# Side-chain swaps in a minibinder against a MaoC family dehydratase

The target, a MaoC family dehydratase from Chryseobacterium flavum: MIIINNFMEYKSLEGQMVGSSNWHIIDQKQINRFAETTLDDQWIHTNEERAKKESPYRSTIAHGYLTLSLIPYLWKQIAEVRNISMEVNYGIENFRFGQPVKANDKVRLEATIKSVQNLKGTVKVMVGAKLMIKDQVKSAYTGDVVFLYHFS

The starting 74-residue minibinder: RTRFVYGFRIRGDVSDADVEEDAKFFDPEDGFTLEEDLETGRRLRRAMRNDPEAFLRLVEEVEEEIARRRRARQ

The predicted pose of the binder on its target:
């Protein structure tokens, strides 16, 4: 885990791959809770018996948006941004889903600082996010997540 | 501590420490005078504290204005 104390330290990381999260298991319980919360209970996510027999993956799969929604949690395992009074999830850009994440697959976020801009005290950071699936070459997604900060 | 999504200081002003932090990174290539730069920063910080929706619009406006001024200088 890296520690970032101010704008200049963040700027010094521009262009660098800054680390990876721990492996996280996406289990059926987490998938079912997400399905309930988002009102997306399609059988490919929630019906283990049917998915085992009828899914091309022979398993239930996580919602793509569940895997995306883990970014704030996984990002905190890579970087701790200190001395801030404000942090906002500003946007997502250039995002594309790839390989499905099956129930009980392990996933890990790999993060690259793509750009760090100081907008007159509001710091805009673009983090390149790639979600890897253990033992697979192709990723679950790639995309850019954008954070805004005020340092104190 | 302070929640990190939308500030909850209902009434607040920009502290001297905030202004000093922002001033450290003044970039004259953006085409702003120092006075404009500092006032813009104050507006952004005040907007976040008092009207977070306006803050997000102001961020876009500031980003566009920086880009416009840089183009005009070339």

The target site comprised Phe7 and Met8 on a helix, a loop bearing Lys120 and Gly121, and strands carrying Met86, Tyr90, Leu119, Thr122, Lys124, Leu148, His150 and Phe151. Three binder helices and a connecting loop lay against it. All structures and binding effects here were computed rather than measured, so they may be mistaken.

Each variant was built on the running best and compared with it. Every swap was in the binder, and residues numbered above 74 always belong to the target.

## The strand edge and the first binder helix

R45K, in the binder's second helix, ranked lower than the starting design. Arg45 had rested against target His150 and hydrogen bonded to the backbone of Phe151, whereas the lysine variant could not be placed reliably. The charge was unchanged, which suggests that arginine's reach or its flat, hydrogen-bonding guanidinium group mattered.

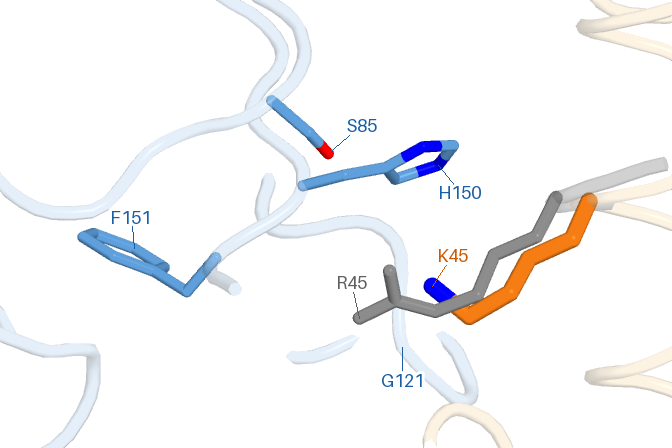
R45K near target His150 and Phe151, with the old side chain in gray, the new one in orange and target residues in blue. Here and below, any dashes link polar atoms that lie close in one sampled model; the discussion ignores those that don't recur across predictions.

F25Y, in the first helix, was predicted to stabilize the complex and became the running best. Tyrosine covered target Phe7 and Met8 just as phenylalanine had, and binder Val62 picked up a contact with Leu119. Keeping the ring plausibly preserved the nonpolar fit, but no new hydrogen bond explained the gain.

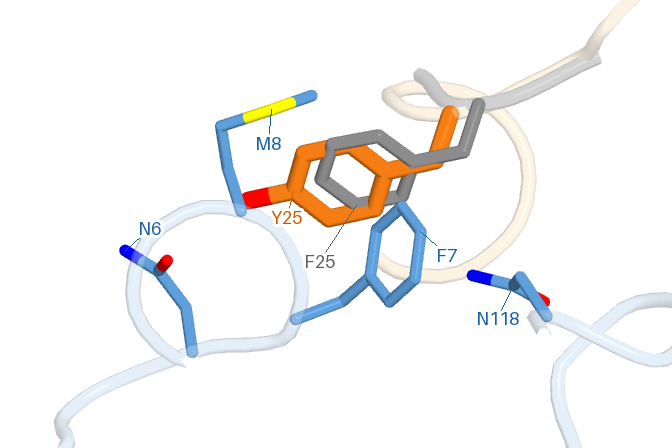
F25Y beside target Asn6, Phe7, Met8 and Asn118.

D22E, in the same helix, was expected to reduce affinity. Glutamate still met target Gly121, and binder Leu44 reached Lys120, but neighboring Glu21 came away from Phe151 and Ser152. The extra methylene may have been awkward so close to the target's backbone.

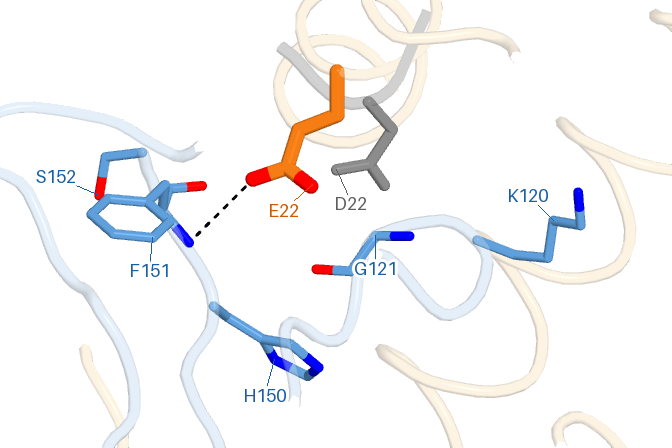
D22E with target Lys120, Gly121, Phe151 and Ser152.

D22M also ranked lower. Where aspartate had sat against Gly121, methionine only grazed that residue and Lys120. Binder Glu21 lost Ser152, and Asp30 no longer lay against Lys120. A longer, uncharged chain seemed a poor substitute beside this positively charged loop.

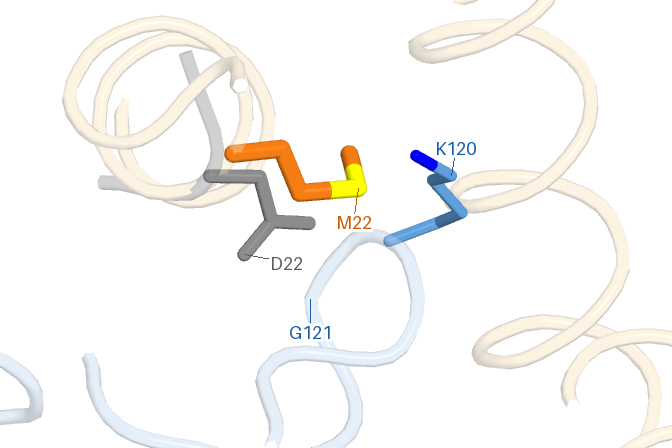
D22M next to target Lys120 and Gly121.

Y25L together with L44M was predicted to be damaging. Leu25 still covered target Phe7 and Met8. In the second helix, Met44 settled on Thr122, which leucine had only brushed. Binder Phe26 gained contacts around the target loop, while Glu21 lost Phe151 and Ser152 and Asp37 stopped packing against Lys120. Neither swap could be blamed separately.

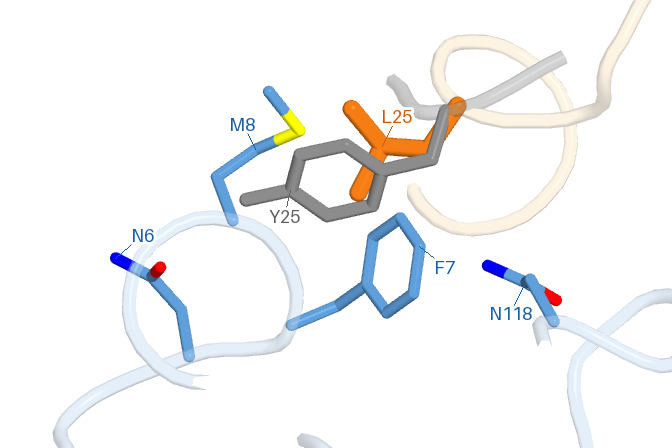
Y25L beside target Phe7, Met8 and Asn118.

## Around the target's Lys120 loop

The pair F4Y and D37S was predicted to be advantageous, and both were carried forward. Phe4, in a binder loop, had no consistent partner, and Tyr4 only skimmed target Ser85, Met86 and Glu87. In the second helix, Ser37 stayed against Lys120, exchanging aspartate's salt bridge for a hydrogen bond. With binder Asp30 already supplying a countercharge, a neutral partner may have sufficed, though either swap could have produced the gain.

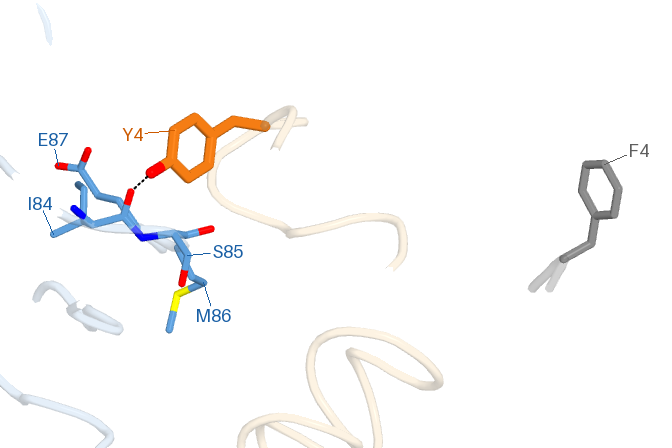
F4Y near target Ser85, Met86 and Glu87, with the old binder overlaid on the new pose.

Y25S was predicted to destabilize the complex. Serine kept target Phe7 and formed a hydrogen bond to Asn118, but no longer reached Met8. The polar contact apparently did not repay the loss of the ring's broad nonpolar surface.

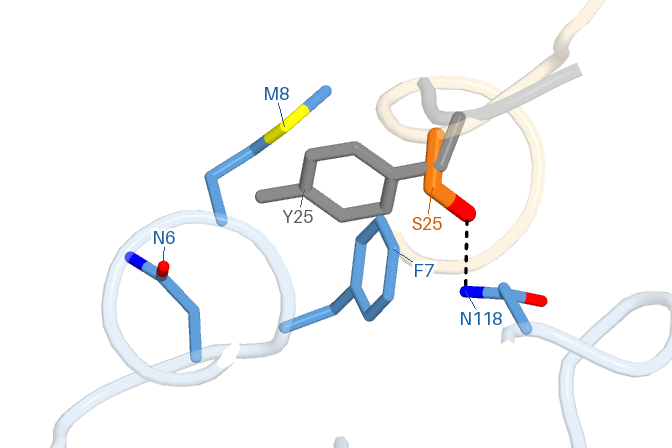
Y25S with target Phe7, Met8 and Asn118.

Combining D22S with I66D ranked far lower. Asp22 had met Gly121, and Ile66, in the third helix, had lain across Leu119 and Lys120. The variant had no dependable binding arrangement. Putting a charge against leucine was a plausible liability, but the serine could have contributed too.

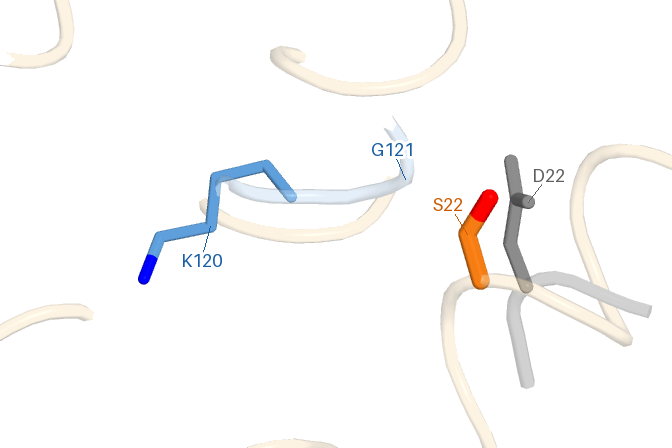
D22S near target Lys120 and Gly121.

R1M with G41A ranked higher and became the running best. Neither residue at the binder's N-terminus held a steady target contact, and Ala41, like glycine, only brushed Lys120. Binder Phe26 and Leu44 now packed against that lysine, while Asp30 kept its salt bridge but lost its packing. Alanine favors helices more than glycine and may have steadied the second helix, although the swaps were not tested apart.

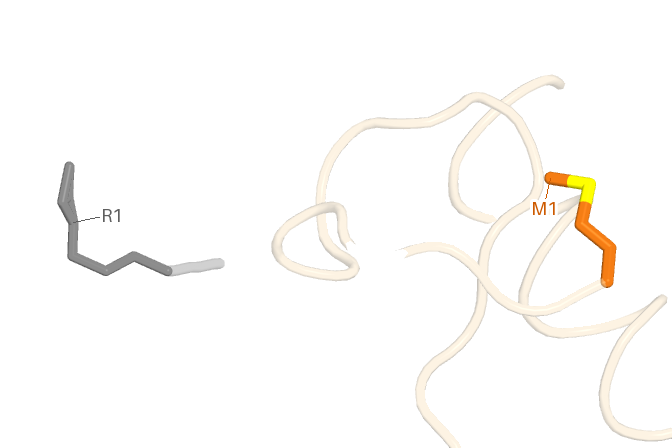
R1M, with the old binder overlaid on the new pose and no target residue near enough to draw.

## The third helix and its neighbors across the site

V62T was expected to reduce affinity sharply. Valine had rested on target Leu119, and threonine touched both Leu119 and Lys120. Elsewhere, binder Asp22 lost Gly121 and Phe26 lost Lys120. These side chains are nearly the same shape, so the likely cost was a hydroxyl in a spot suited to a methyl group.

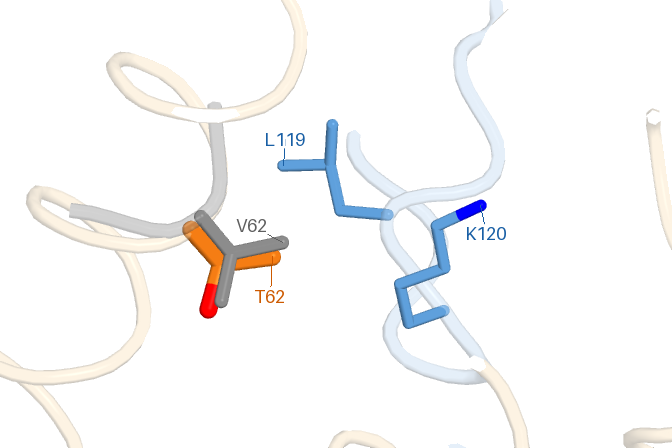
V62T against target Leu119 and Lys120.

E63R, the next position along the helix, was predicted to be severely damaging. Glu63 had lain against Leu119 and formed a salt bridge with Lys124. With arginine, no convincing complex emerged. Reversing the charge presumably replaced that attraction with repulsion.

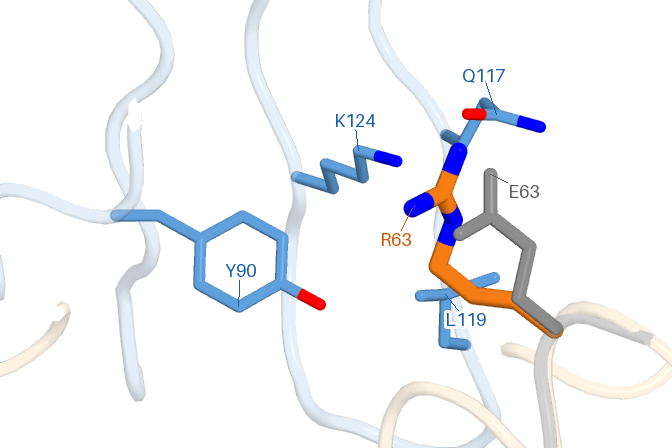
E63R near target Leu119 and Lys124, with the variant overlaid on the earlier design's pose.

A variant carrying D22E and M48I ranked much lower. Ile48, in the second helix, retained methionine's contacts with Met86 and His150, but Glu22 lost hold of Gly121. Binder Tyr25 gained Asn118 and left target Met8, Phe26 left Lys120, and Phe55 left Thr122. Since glutamate had already fared poorly alone, this said little about isoleucine.

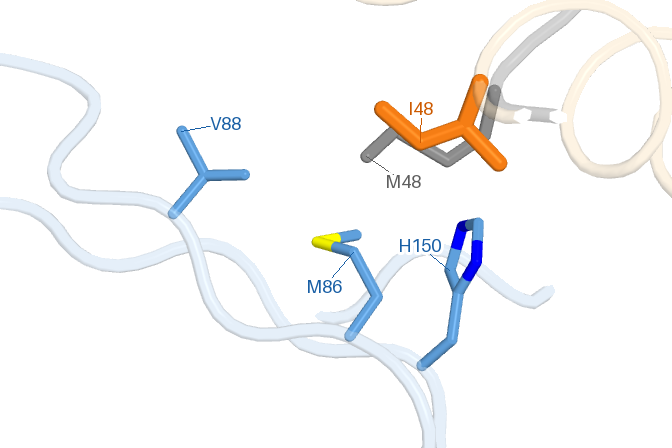
M48I beside target Met86, Val88 and His150.

Y25L paired with L44K was predicted to destabilize the complex greatly. Tyr25 had covered target Phe7 and Met8, and Leu44 had flanked Lys120; the variant's position on the target was uncertain. A new positive charge beside Lys120 could have been repelled, but the aromatic ring was removed at the same time.

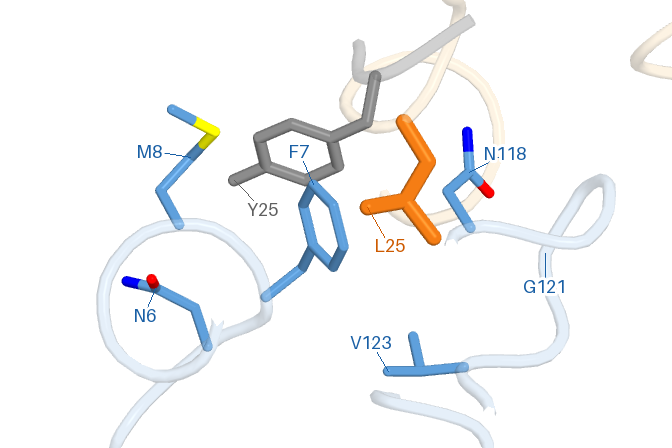
Y25L near target Phe7, Met8 and Asn118.

R45T plus L56E ranked far below the running best, and no trustworthy pose was found. Threonine was probably too short to reproduce Arg45's contacts with His150 and the Phe151 backbone. Glutamate brought a charge to the third helix where Leu56 had leaned on the Tyr90 ring. Either could have accounted for the drop.

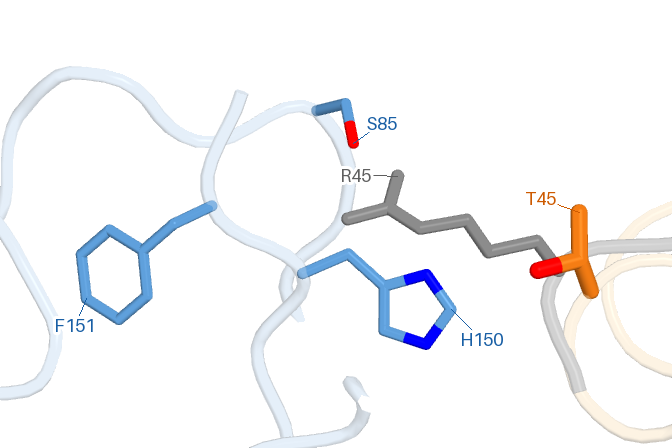
R45T near target Ser85, His150 and Phe151.

For Y25H with E63Y, a large loss of affinity was expected. His25 retained target Phe7 and Met8, and Tyr63 retained Leu119, but the Lys124 salt bridge was gone. Binder Val62 gained Lys120, while Asp22 and Phe26 slipped off the target loop. The result fitted a need for an acid at 63, though the smaller, more polar ring at 25 may have shared responsibility.

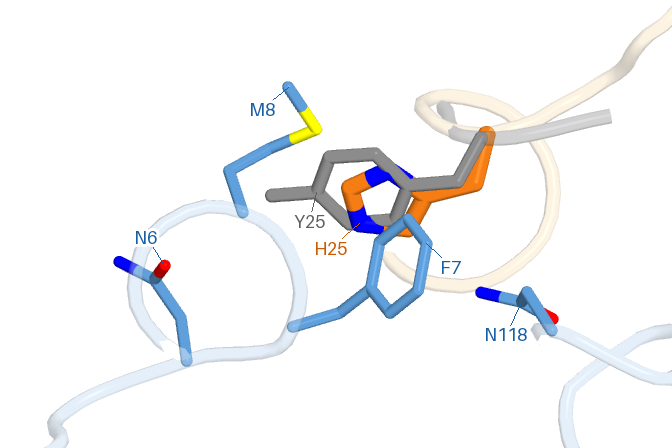
Y25H beside target Phe7, Met8 and Asn118.

## The Gly121 turn and the adjoining strands

D22E alone, now on the running best that carried Met1 and Ala41, ranked far lower. Glutamate had no lasting target contact where aspartate had met Gly121, and binder Phe26 again lost Lys120. This swap was therefore enough for a large drop without M48I, supporting the inference that the position needed the shorter acid.

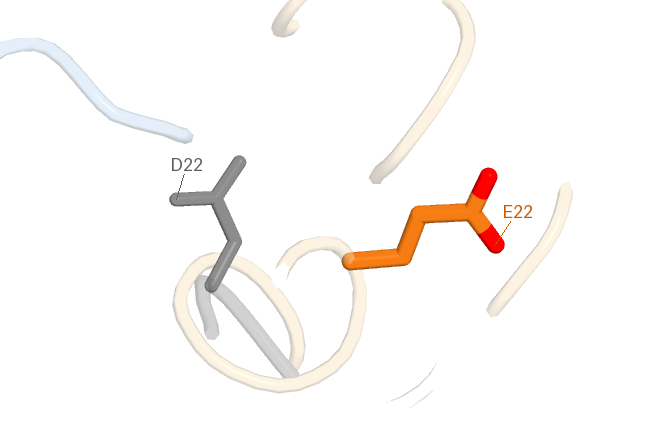
D22E, with the old binder overlaid on the new pose and no target residue close enough to show.

D22T together with V62Q was predicted to be highly damaging. Thr22 kept Gly121, added target Phe7 and made a backbone hydrogen bond with Asn118. Gln62 exchanged valine's packing on Leu119 for a hydrogen bond to Lys120. Binder Arg9 and Arg11 even paired their backbones with Glu87 and Ser85. However, Lys120 lost the Asp30 salt bridge, the Ser37 hydrogen bond and the Phe26 contact. The new interactions apparently could not compensate for disturbing the group around that lysine.

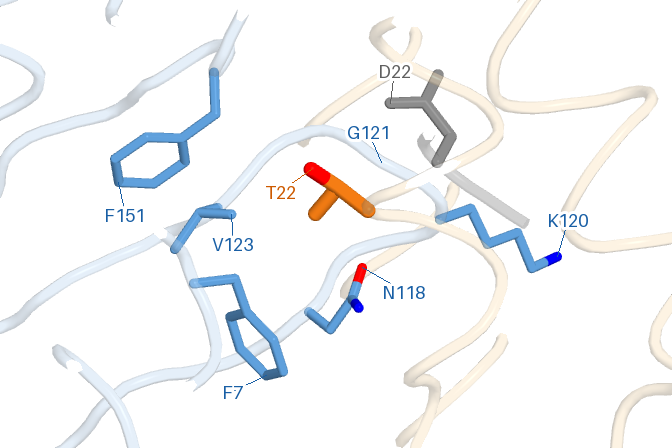
D22T with target Phe7, Asn118, Lys120 and Gly121.

F26Y with E63L ranked much lower and yielded no reliable model of the complex. Phe26, in a binder loop, had lain against Lys120, and Glu63 had paired with Lys124. Leucine might suit nearby Leu119 but cannot form a salt bridge, consistent with the other replacements at 63. The effect of the added hydroxyl at 26 remained unresolved.

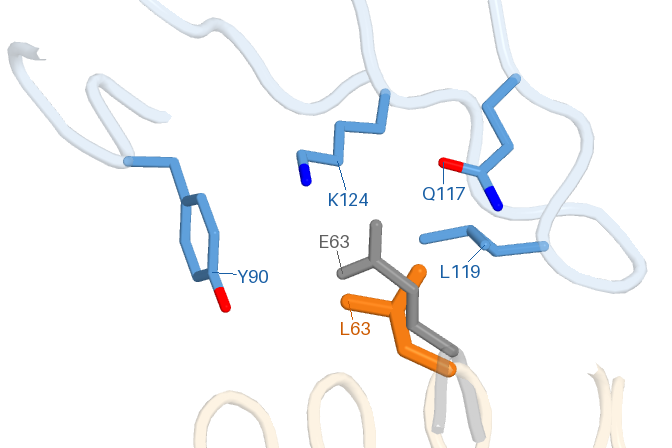
E63L near target Tyr90, Leu119 and Lys124.

F26H combined with F55R was expected to reduce affinity substantially. His26 made only glancing contact with Lys120. Phe55, in the third helix, had nestled among Met86, Thr122, Leu148 and His150, whereas arginine merely skimmed Val88 and Leu148. The binder shifted, with Tyr25 moving from target Met8 toward Asn118 and Gly121, and Asp22 and Leu44 losing their loop contacts. A charge on that largely nonpolar patch was a likely cause, though it was not isolated.

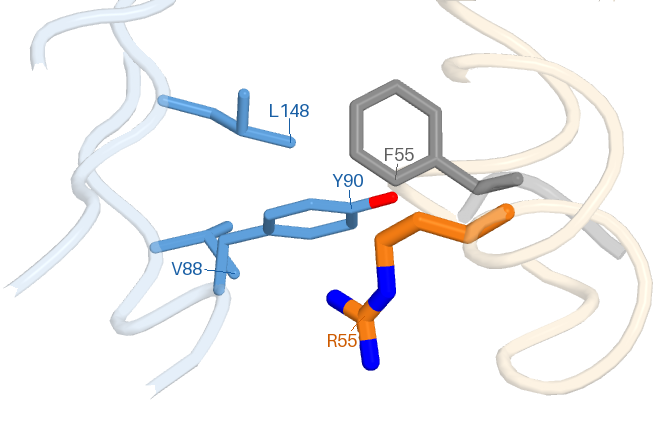
F55R near target Val88, Tyr90 and Leu148, with the old binder overlaid on the new pose.

## The whole interface

The best design overall carried R1M, F4Y, F25Y, D37S and G41A. It ranked far higher than the start, and its interface was predicted with confidence.

Its sequence: MTRYVYGFRIRGDVSDADVEEDAKYFDPEDGFTLEESLETARRLRRAMRNDPEAFLRLVEEVEEEIARRRRARQ

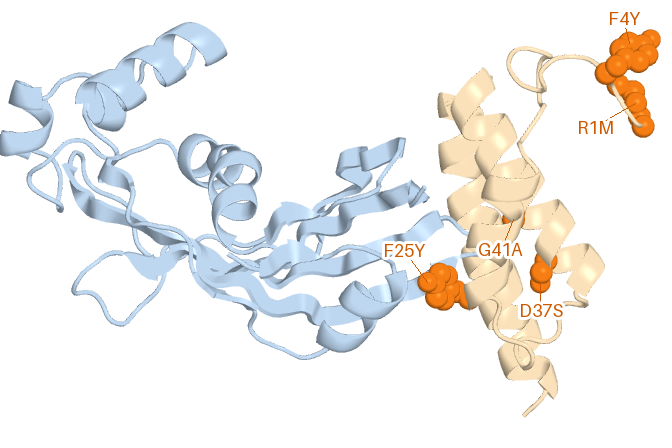
The final complex, with the target in pale blue, the binder in pale orange and side chains that differ from the start as orange spheres.

The predictions favored surrounding target Lys120 with both polar and nonpolar partners. Binder Asp30 and Ser37 met its charged tip, while Phe26, Phe32, Thr40, Leu44 and Ile66 packed around it. Beside Gly121, aspartate at 22 fared better than anything tried in its place.

Elsewhere, the models preferred tyrosine at 25 over target Phe7 and Met8, arginine at 45 against His150 and the Phe151 backbone, nonpolar valine at 62 on Leu119, and glutamate at 63 facing Lys124. Hydrophobic Met48, Phe55, Leu56 and Val59 covered the strands around Met86, Tyr90 and Leu148, although none was changed alone.

The predictions argued against lengthening residue 22, shrinking 25, replacing Arg45 even with lysine, making 62 polar or removing the acid at 63. More tentatively, because the evidence came from paired swaps, they disfavored charges at 44, 55, 56 and 66, and new hydrogen bonds gained at the expense of the contacts around Lys120.